# Substitutions in a nanobody against a DUF2267 protein

The surface this nanobody covers is mostly helical: a small hydrophobic patch, ringed by acidic side chains and bordered by loops. It belongs to a DUF2267 domain-containing protein from Streptosporangiaceae.

Target sequence: MKEHDFLSVISDETGLSHEEAEILVVATLETLAERLTPDEADDLASELPEAFREPLLTGGSPEDFGVEEFVERVARRSTGDVVDVREDIHAVFSALRLAVTPGEFDDVLAHLPGEYAQIL

Starting nanobody: EVQLVESGGGLVQPGGSLRLSCAASGFTGPPFYESWVRQAPGKGLEWIGRIILGRYPTYNPSLKSLVTISRDNSKNTLYLQMNSLRAEDTATYYCATRVFRGRGGDMSYWGQGTTVTVSS

Structure prediction before any mutation:
């Protein structure tokens, strides 16, 4: 999937511009990189548009945080404030589901606690 | 209250280098999508590149080898480094910033521009 098509999935679901969607994608992927092991992040990044690989490759040892902290980190990175971005994050995961193999997407889900279902 | 101010333009010889600055003020939180755009005399706008979250630059492929975009967070200043300048790089250079505020609330801000003239 090309960058433009990836962003269009998010824009169609949320009404965001491609520029807003790009900010949201980068913020979400940086936060996901903090939750995944480096190997899992590498595998996921290999299936994404080139522009979105680097944010996933920023992480070290995975942190163990729940969905509330995930949403808060994305909100701070993408808006600079406490804004409810759950629907926006859901749209990013919708685009990820379409962009990557089902096996790779299932591997990401296997590393997330069940409470994350509210943003998946 | 939000301001972007470009500086560093002027006359430069062919083959020379120049660094442009864009000082940002009045933002609530950091700018998340920052870009450089130029307009040569009698021409349309040409996108140079952008940096997201101050960390992830992407460039116009035709300019990629000649430019570098960076940010100094302590000075809240965006930079454009240009090398191997040619007469066709003569233009007014603008910085632009996009702030994501959630749905329907994104804002686009532009500086006044700084003029670069490449001539013997």
């Amino acid at each position: 999937m090309k960058e433009h098509d990836f962003l269009s999935v998010i824009s169609d679901e949320t009404g965001l511009s491609h520029e807003e969607a790009e900010i949201l994608v980068v913020a979400t992927l940086e936060t996901l990189a903090e939750r995944l092991t480096p190997d899992e992040a590498d595998d996921l990044a290999s299936e994404l548009p080139e522009a979105f690989r680097e944010p996933l490759l920023t992480g070290g040892s995975p942190e163990d945080f729940g969905v509330e902290e995930f949403v808060e980190r994305v909100a701070r990175r993408s808006t600079g404030d406490v804004v409810d971005v759950r629907e926006d994050i859901h749209a990013v995961f919708s685009a990820l589901r379409l962009a990557v193999t089902p096996g790779e997407f299932d591997d990401v889900l296997a590393h997330l606690p069940g409470e994350y279902a509210q943003i998946l | 209250e939000v301001q972007l101010v470009e500086s560093g333009g002027g006359l430069v010889q062919p083959g020379g280098s120049l660094r442009l600055s864009c000082a940002a003020s009045g933002f609530t939180g950091p700018p998340f999508y920052e870009s450089w755009v130029r307009q040569a005399p009698g021409k349309g706008l040409e996108w140079i590149g952008r940096i997201i979250l101050g960390r992830y630059p992407t460039y116009n492929p035709s300019l990629k080898s000649l430019v570098t975009i960076s940010r100094d967070n302590s000075k809240n200043t965006l930079y454009l480094q240009m090398n191997s300048l040619r007469a066709e790089d003569t233009a007014t250079y603008y910085c632009a910033t996009r702030v994501f505020r959630g749905r329907g609330g994104d804002m686009s801000y532009w500086g006044q521009g700084t003029t670069v003239t490449v001539s013997s």

Target Ile23 and Val26 form the patch, with Glu19, Glu20, Glu22 and Glu30 along the same helix and the stretch from Arg77 to Gly80 alongside. Numbering is sequential along each chain and follows no antibody scheme, and residues belong to the nanobody unless identified as the target's. However plausible they look, all structures and binding effects here are computed, not measured. Each variant is made from the running best, initially the starting nanobody, and replaces it only by outperforming it.

1. What does Tyr56Asn do in CDR2? It brings a large predicted loss. Tyr56 lies against target Val26, Glu30, Glu54, Pro55 and Thr58 and hydrogen-bonds to that glutamate. The variant cannot be placed reliably, but asparagine is probably too small to cover the same surface.

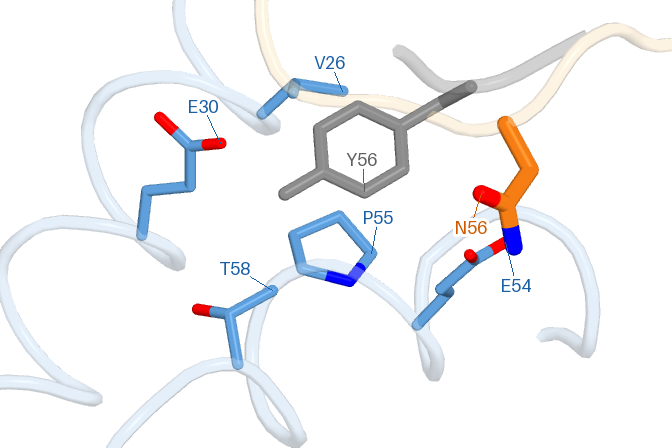
Tyr56Asn overlaid on the earlier pose, with the old side chain gray, the new one orange, and target Val26, Glu30, Glu54, Pro55 and Thr58 blue. Here and below, any dashes link polar atoms that lie close in one sampled model; a bond that most other predictions lack is treated as absent in the text.

2. How does Ile52Asn, in the same loop, compare? It underperforms by a wide margin in silico. Ile52 rests on target Glu22 and Val26. The new contacts are uncertain, though a polar amide is likely a poor partner for the valine's methyl groups.

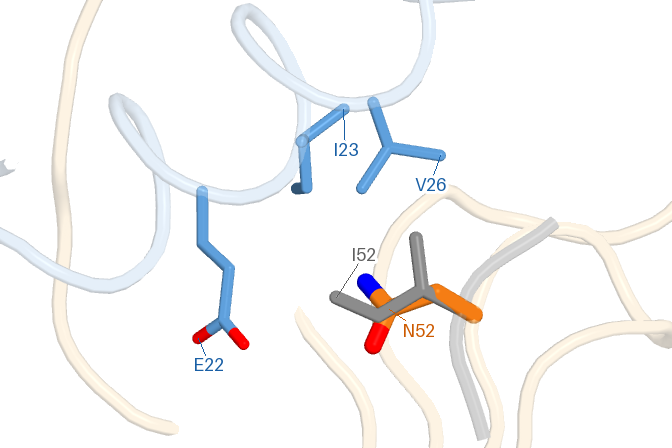
Ile52Asn overlaid on the earlier pose, beside target Glu22, Ile23 and Val26.

3. What follows from Tyr33Met + Arg50Ser + Leu53Ile? The combination is expected to hurt greatly. Tyr33 in CDR1 touches target Glu19 and Ile23, while in CDR2 Arg50 forms a salt bridge with target Glu22 and Leu53 meets target Val26. No dependable pose emerges, and the loss cannot be assigned to any one substitution.

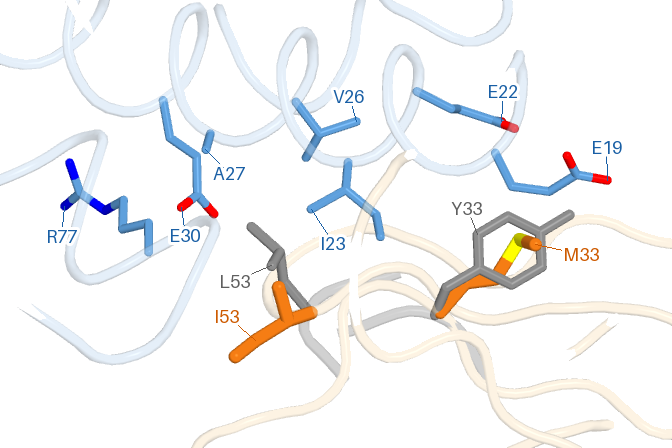
Tyr33Met and Leu53Ile on the earlier pose, with target residues including Glu19, Ile23 and Val26.

4. Does Arg98Asn in CDR3 help or hurt? The predicted loss is large. Arg98 lies against target Glu19, and the shorter, neutral asparagine may fail to reach it, although the variant's position on the target is unresolved.

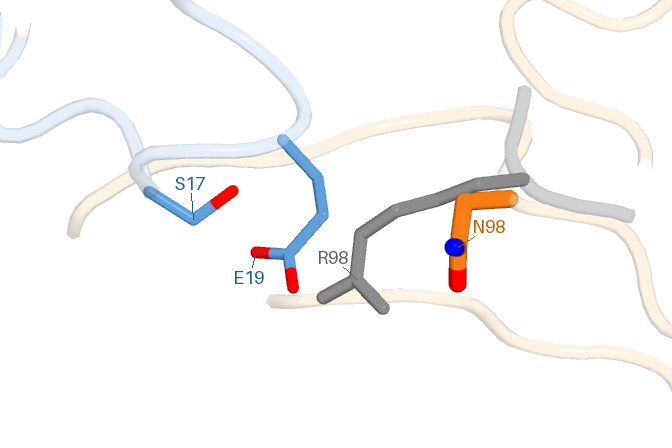
Arg98Asn on the earlier pose, near target Ser17 and Glu19.

5. And how does Arg98Gly fare? It also underperforms badly in silico, with no trustworthy pose. Glycine leaves no side chain to meet target Glu19 and may loosen the base of CDR3.

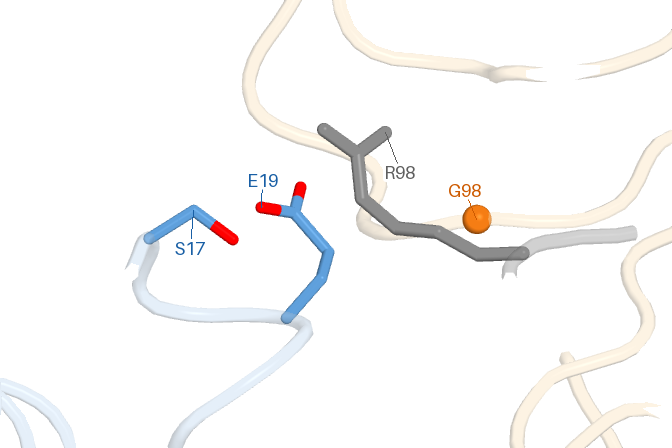
Arg98Gly on the earlier pose, near target Ser17 and Glu19.

6. What is the effect of Arg55Ile in CDR2? It is expected to hurt. Arg55 forms a salt bridge with target Glu30 while sitting near the positive target Arg77. Isoleucine removes both attraction and repulsion. Its placement is uncertain, but the result suggests that the salt bridge matters more.

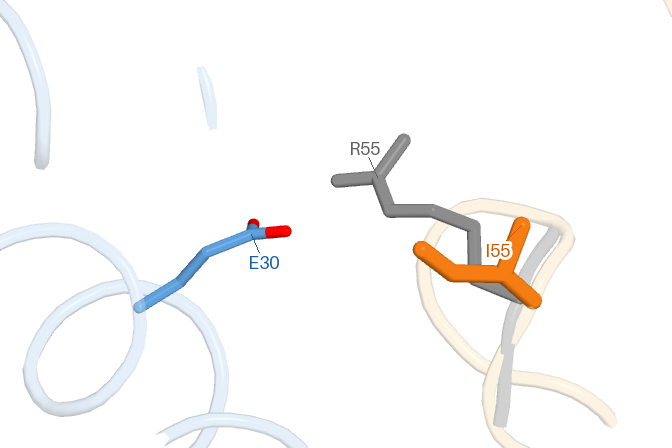
Arg55Ile beside target Glu30.

7. How does Tyr56Lys perform? It gives a large predicted loss, and no clear binding arrangement. Lysine could in principle pair with target Glu30 or Glu54, yet charge apparently cannot replace the ring's broad packing and the hydroxyl's hydrogen bond.

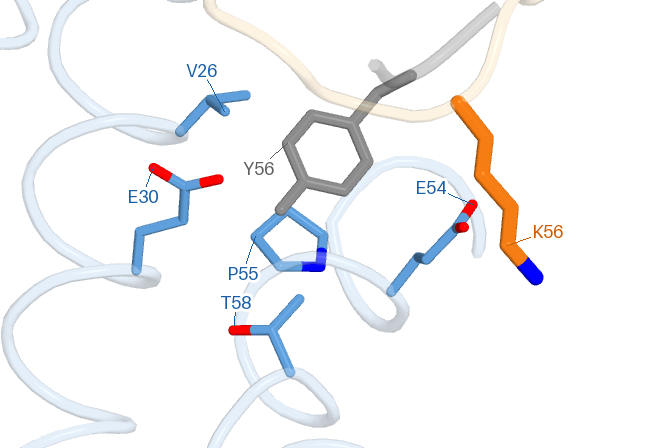
Tyr56Lys on the earlier pose, among target Val26, Glu30, Glu54, Pro55 and Thr58.

8. What happens with Phe32Arg in CDR1? The variant underperforms in silico. Phe32 nestles against target Ile23, Arg77, Thr79 and Gly80. The new contacts cannot be read with confidence, but a positive charge plausibly sits poorly between a hydrophobic side chain and another arginine.

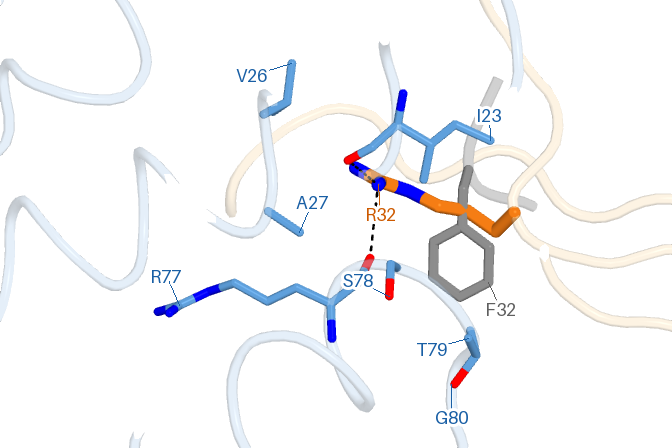
Phe32Arg with target residues including Ile23 and Arg77 through Gly80.

9. Where does Leu53Lys + Arg98Leu + Gly102Met rank? It shows a predicted loss. Leu53 touches target Val26 and Arg98 touches target Glu19, whereas Gly102 in CDR3 has no lasting contact. A charge beside the valine may be costly, but with simultaneous substitutions and no reliable pose, the cause stays open.

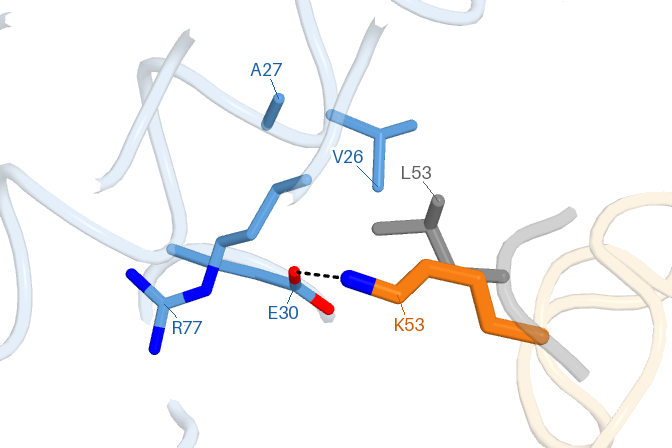
Leu53Lys near target Val26, Ala27, Glu30 and Arg77.

10. What does Arg50Tyr bring? It is expected to hurt binding. A neutral tyrosine cannot keep the salt bridge from Arg50 to target Glu22. That is the likely cost, although where the ring settles is unclear.

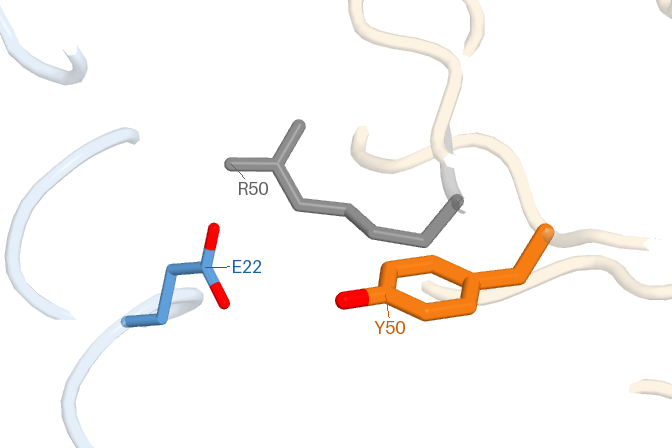
Arg50Tyr beside target Glu22.

11. How does the design respond to Arg98Glu? It underperforms severely in silico. The side chain that lies against target Glu19 turns from positive to negative, so repulsion is a reasonable inference, though there is no firm pose to confirm it.

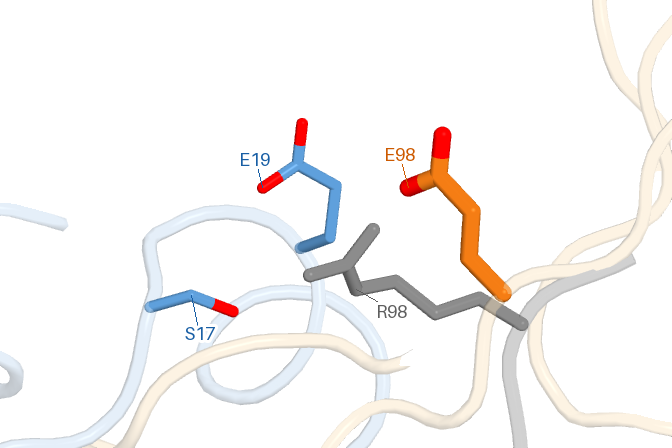
Arg98Glu on the earlier pose, near target Ser17 and Glu19.

12. What comes of Arg103Lys in CDR3? It yields a predicted gain and becomes the running best. The salt bridge from Arg103 to target Asp88 disappears, and lysine finds no regular partner. Elsewhere, Phe100 reaches target Leu24, while Arg101 meets target Leu16 and makes a backbone hydrogen bond to target Glu20. Asp106 loses its like-charge contact with that glutamate. The benefit may therefore come indirectly, from the loop resettling.

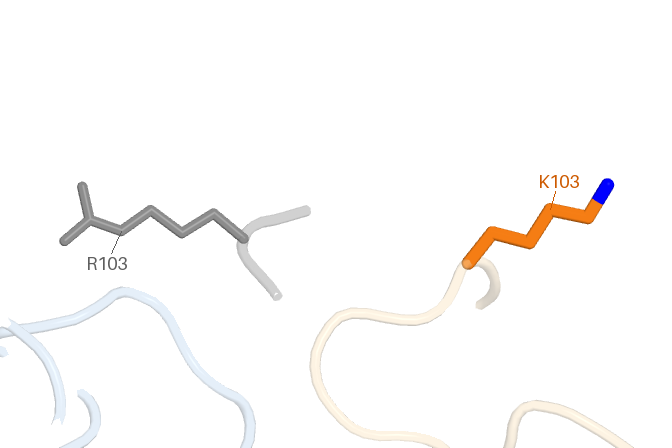
Arg103Lys, with the old binder laid onto the new pose and no target residue close enough to draw.

13. With Lys103 in place, how does Tyr56Lys do? Again the predicted loss is large, and the variant has no dependable placement. The tyrosine's packing around target Val26 and Pro55 and its hydrogen bond to target Glu30 seem to matter in this background too.

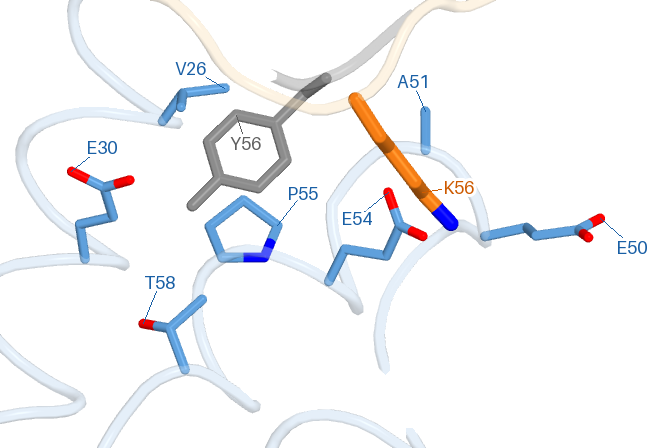
Tyr56Lys on the earlier pose, with target residues including Val26, Glu30, Glu54 and Pro55.

14. Is Tyr33Leu better or worse than the running best? It is expected to hurt greatly. Leucine still touches target Glu19 and Ile23, as tyrosine does. Ile52 gains target Ile23 and Leu53 gains target Arg77, while Phe100 loses target Leu24. These shifts do not explain so large a drop; perhaps the flat ring fits more closely.

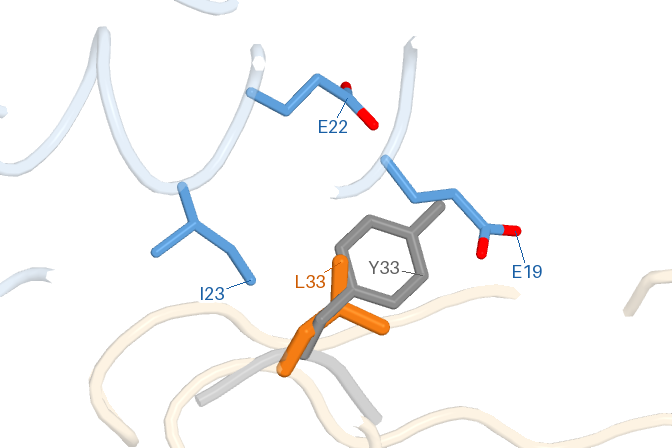
Tyr33Leu beside target Glu19, Glu22 and Ile23.

15. What does Phe32Asn change? It produces a predicted loss. Phe32 here covers target Ile23 and Arg77 through Gly80, whereas asparagine packs only against the isoleucine and hydrogen-bonds to the backbone of target Ser78. Leu53 gains target Arg77, but Phe100 loses target Leu24, Arg101 loses target Leu16 and Glu20, and Asp106 again nears that glutamate. The new hydrogen bond apparently fails to offset these costs.

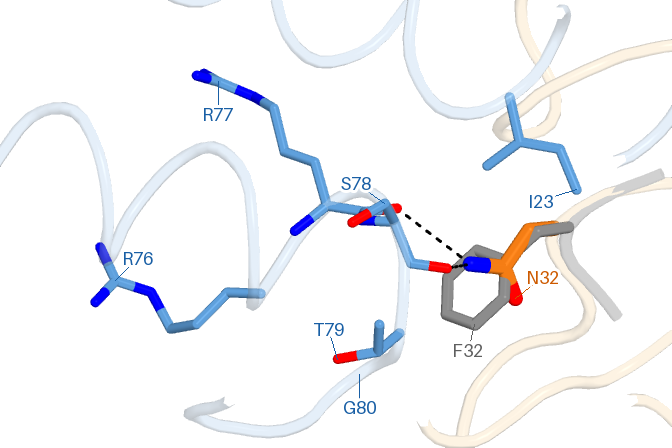
Phe32Asn with target Ile23 and Arg76 through Gly80.

16. How does Phe100Asn in CDR3 fare? It underperforms heavily in silico. Phe100 spans target Leu16, Glu20, Ile23, Leu24, Ser78, Thr79 and Asp88. The variant's pose is uncertain, but a small amide would probably leave this partly hydrophobic site underfilled.

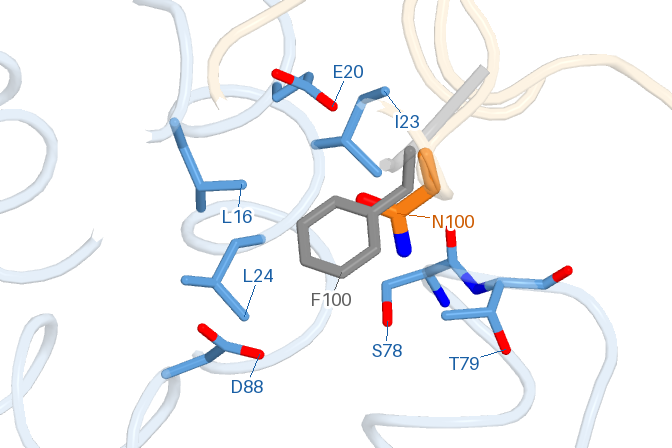
Phe100Asn on the earlier pose, with target residues including Leu16, Ile23, Leu24 and Thr79.

17. What is the result of Phe32Asn + Tyr33Glu + Ile52Val? A large predicted loss follows, with no reliable pose. Both CDR1 rings on target Ile23 are removed, an acid is introduced near target Glu19, and the side chain on target Glu22 and Val26 shrinks. Phe32Asn underperforms alone, but the shares of the other substitutions cannot be separated.

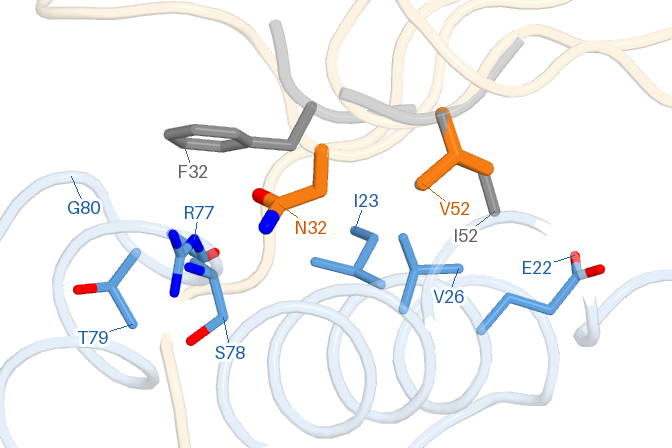
Phe32Asn and Ile52Val on the earlier pose, with target Glu22, Ile23, Val26 and Arg77 through Gly80.

18. What about Gly29Tyr + Phe32Pro + Arg50Lys? This variant outperforms the running best in silico, and all three substitutions are carried forward. In CDR1, Tyr29 reaches target Gly80 and Asp81, where glycine has no stable contact, and Pro32 keeps only target Ile23 and Ser78. Lys50 preserves the salt bridge to target Glu22. Ile52 adds target Ile23, and Leu53 adds target Ala27 and Arg77. The new tyrosine may compensate for the smaller residue at 32, but the gain belongs to the set.

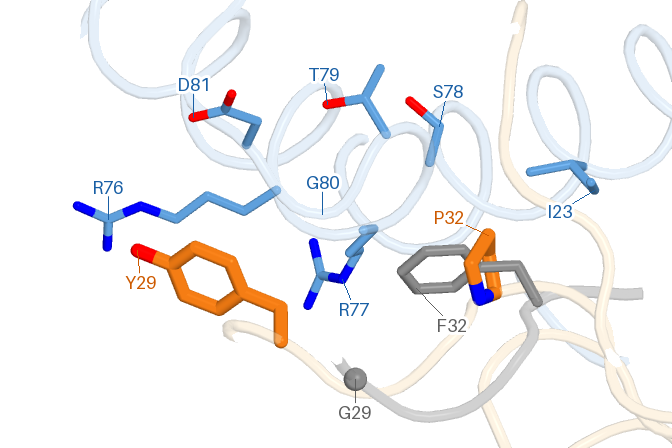
Phe32Pro and Gly29Tyr with target Ile23 and Arg76 through Asp81.

19. How does Arg98Ile compare in this background? It is expected to help and joins the running best. Arg98 by now has no consistent contact, while isoleucine packs against target Glu19. Asp106 gains packing and a backbone hydrogen bond with target Glu20, and Tyr29 trades target Asp81 for Thr79. Pro32 loses target Ser78, and Ile52 loses target Ile23. Given the losses with asparagine, glycine and glutamate, position 98 may favor hydrocarbon bulk, which arginine's stem also offers. Leucine appears only in a losing combination, so it does not test this idea.

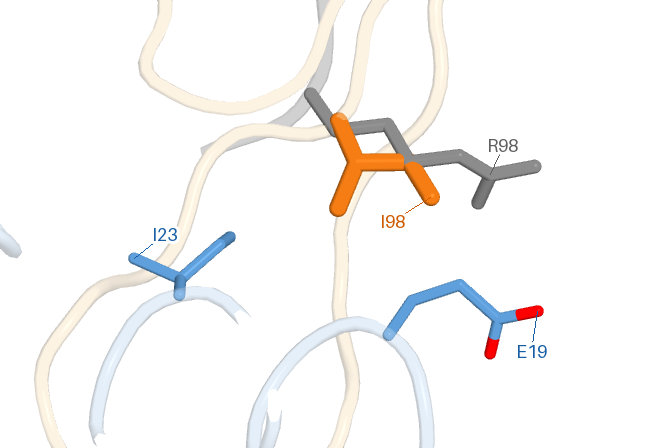
Arg98Ile beside target Glu19 and Ile23.

The best design overall carries Gly29Tyr + Phe32Pro + Arg50Lys + Arg98Ile + Arg103Lys. It far outperforms the start in silico, and its interface is predicted with confidence.

Final sequence: EVQLVESGGGLVQPGGSLRLSCAASGFTYPPPYESWVRQAPGKGLEWIGKIILGRYPTYNPSLKSLVTISRDNSKNTLYLQMNSLRAEDTATYYCATIVFRGKGGDMSYWGQGTTVTVSS

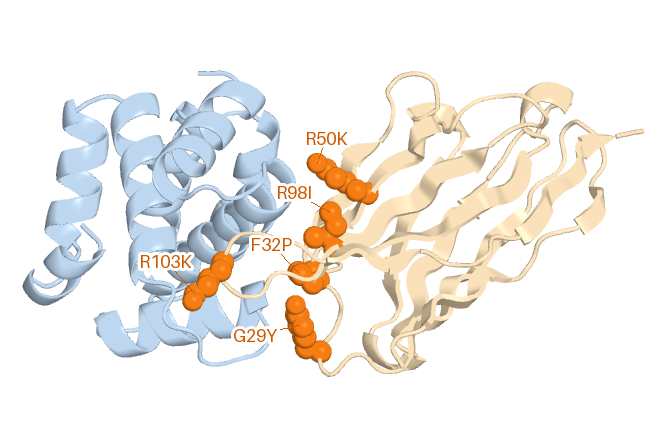
The whole final complex, with the target pale blue, the binder pale orange and the side chains that differ from the start as orange spheres.

Against this target, the predictions favor aromatic and aliphatic side chains over the hydrophobic patch. Tyr33 and Phe100 cover target Ile23, while Ile52, Leu53 and Tyr56 gather around target Val26. Every single substitution tried at 33, 52, 56 or 100 brings a large predicted loss. On the acidic rim, the predictions favor positive partners: lysine or arginine at 50 for target Glu22, and Arg55 for target Glu30.

In CDR3 they prefer isoleucine at 98 and lysine at 103, even though the latter gives up a salt bridge. Position 32 appears to suit a nonpolar ring, with proline supported only alongside Tyr29 and Lys50. They disfavor trading the core rings for small, polar or charged side chains, putting a polar residue at 32 or 52, removing the positive charge at 50 or 55, and placing glycine, asparagine or glutamate at 98 beside target Glu19.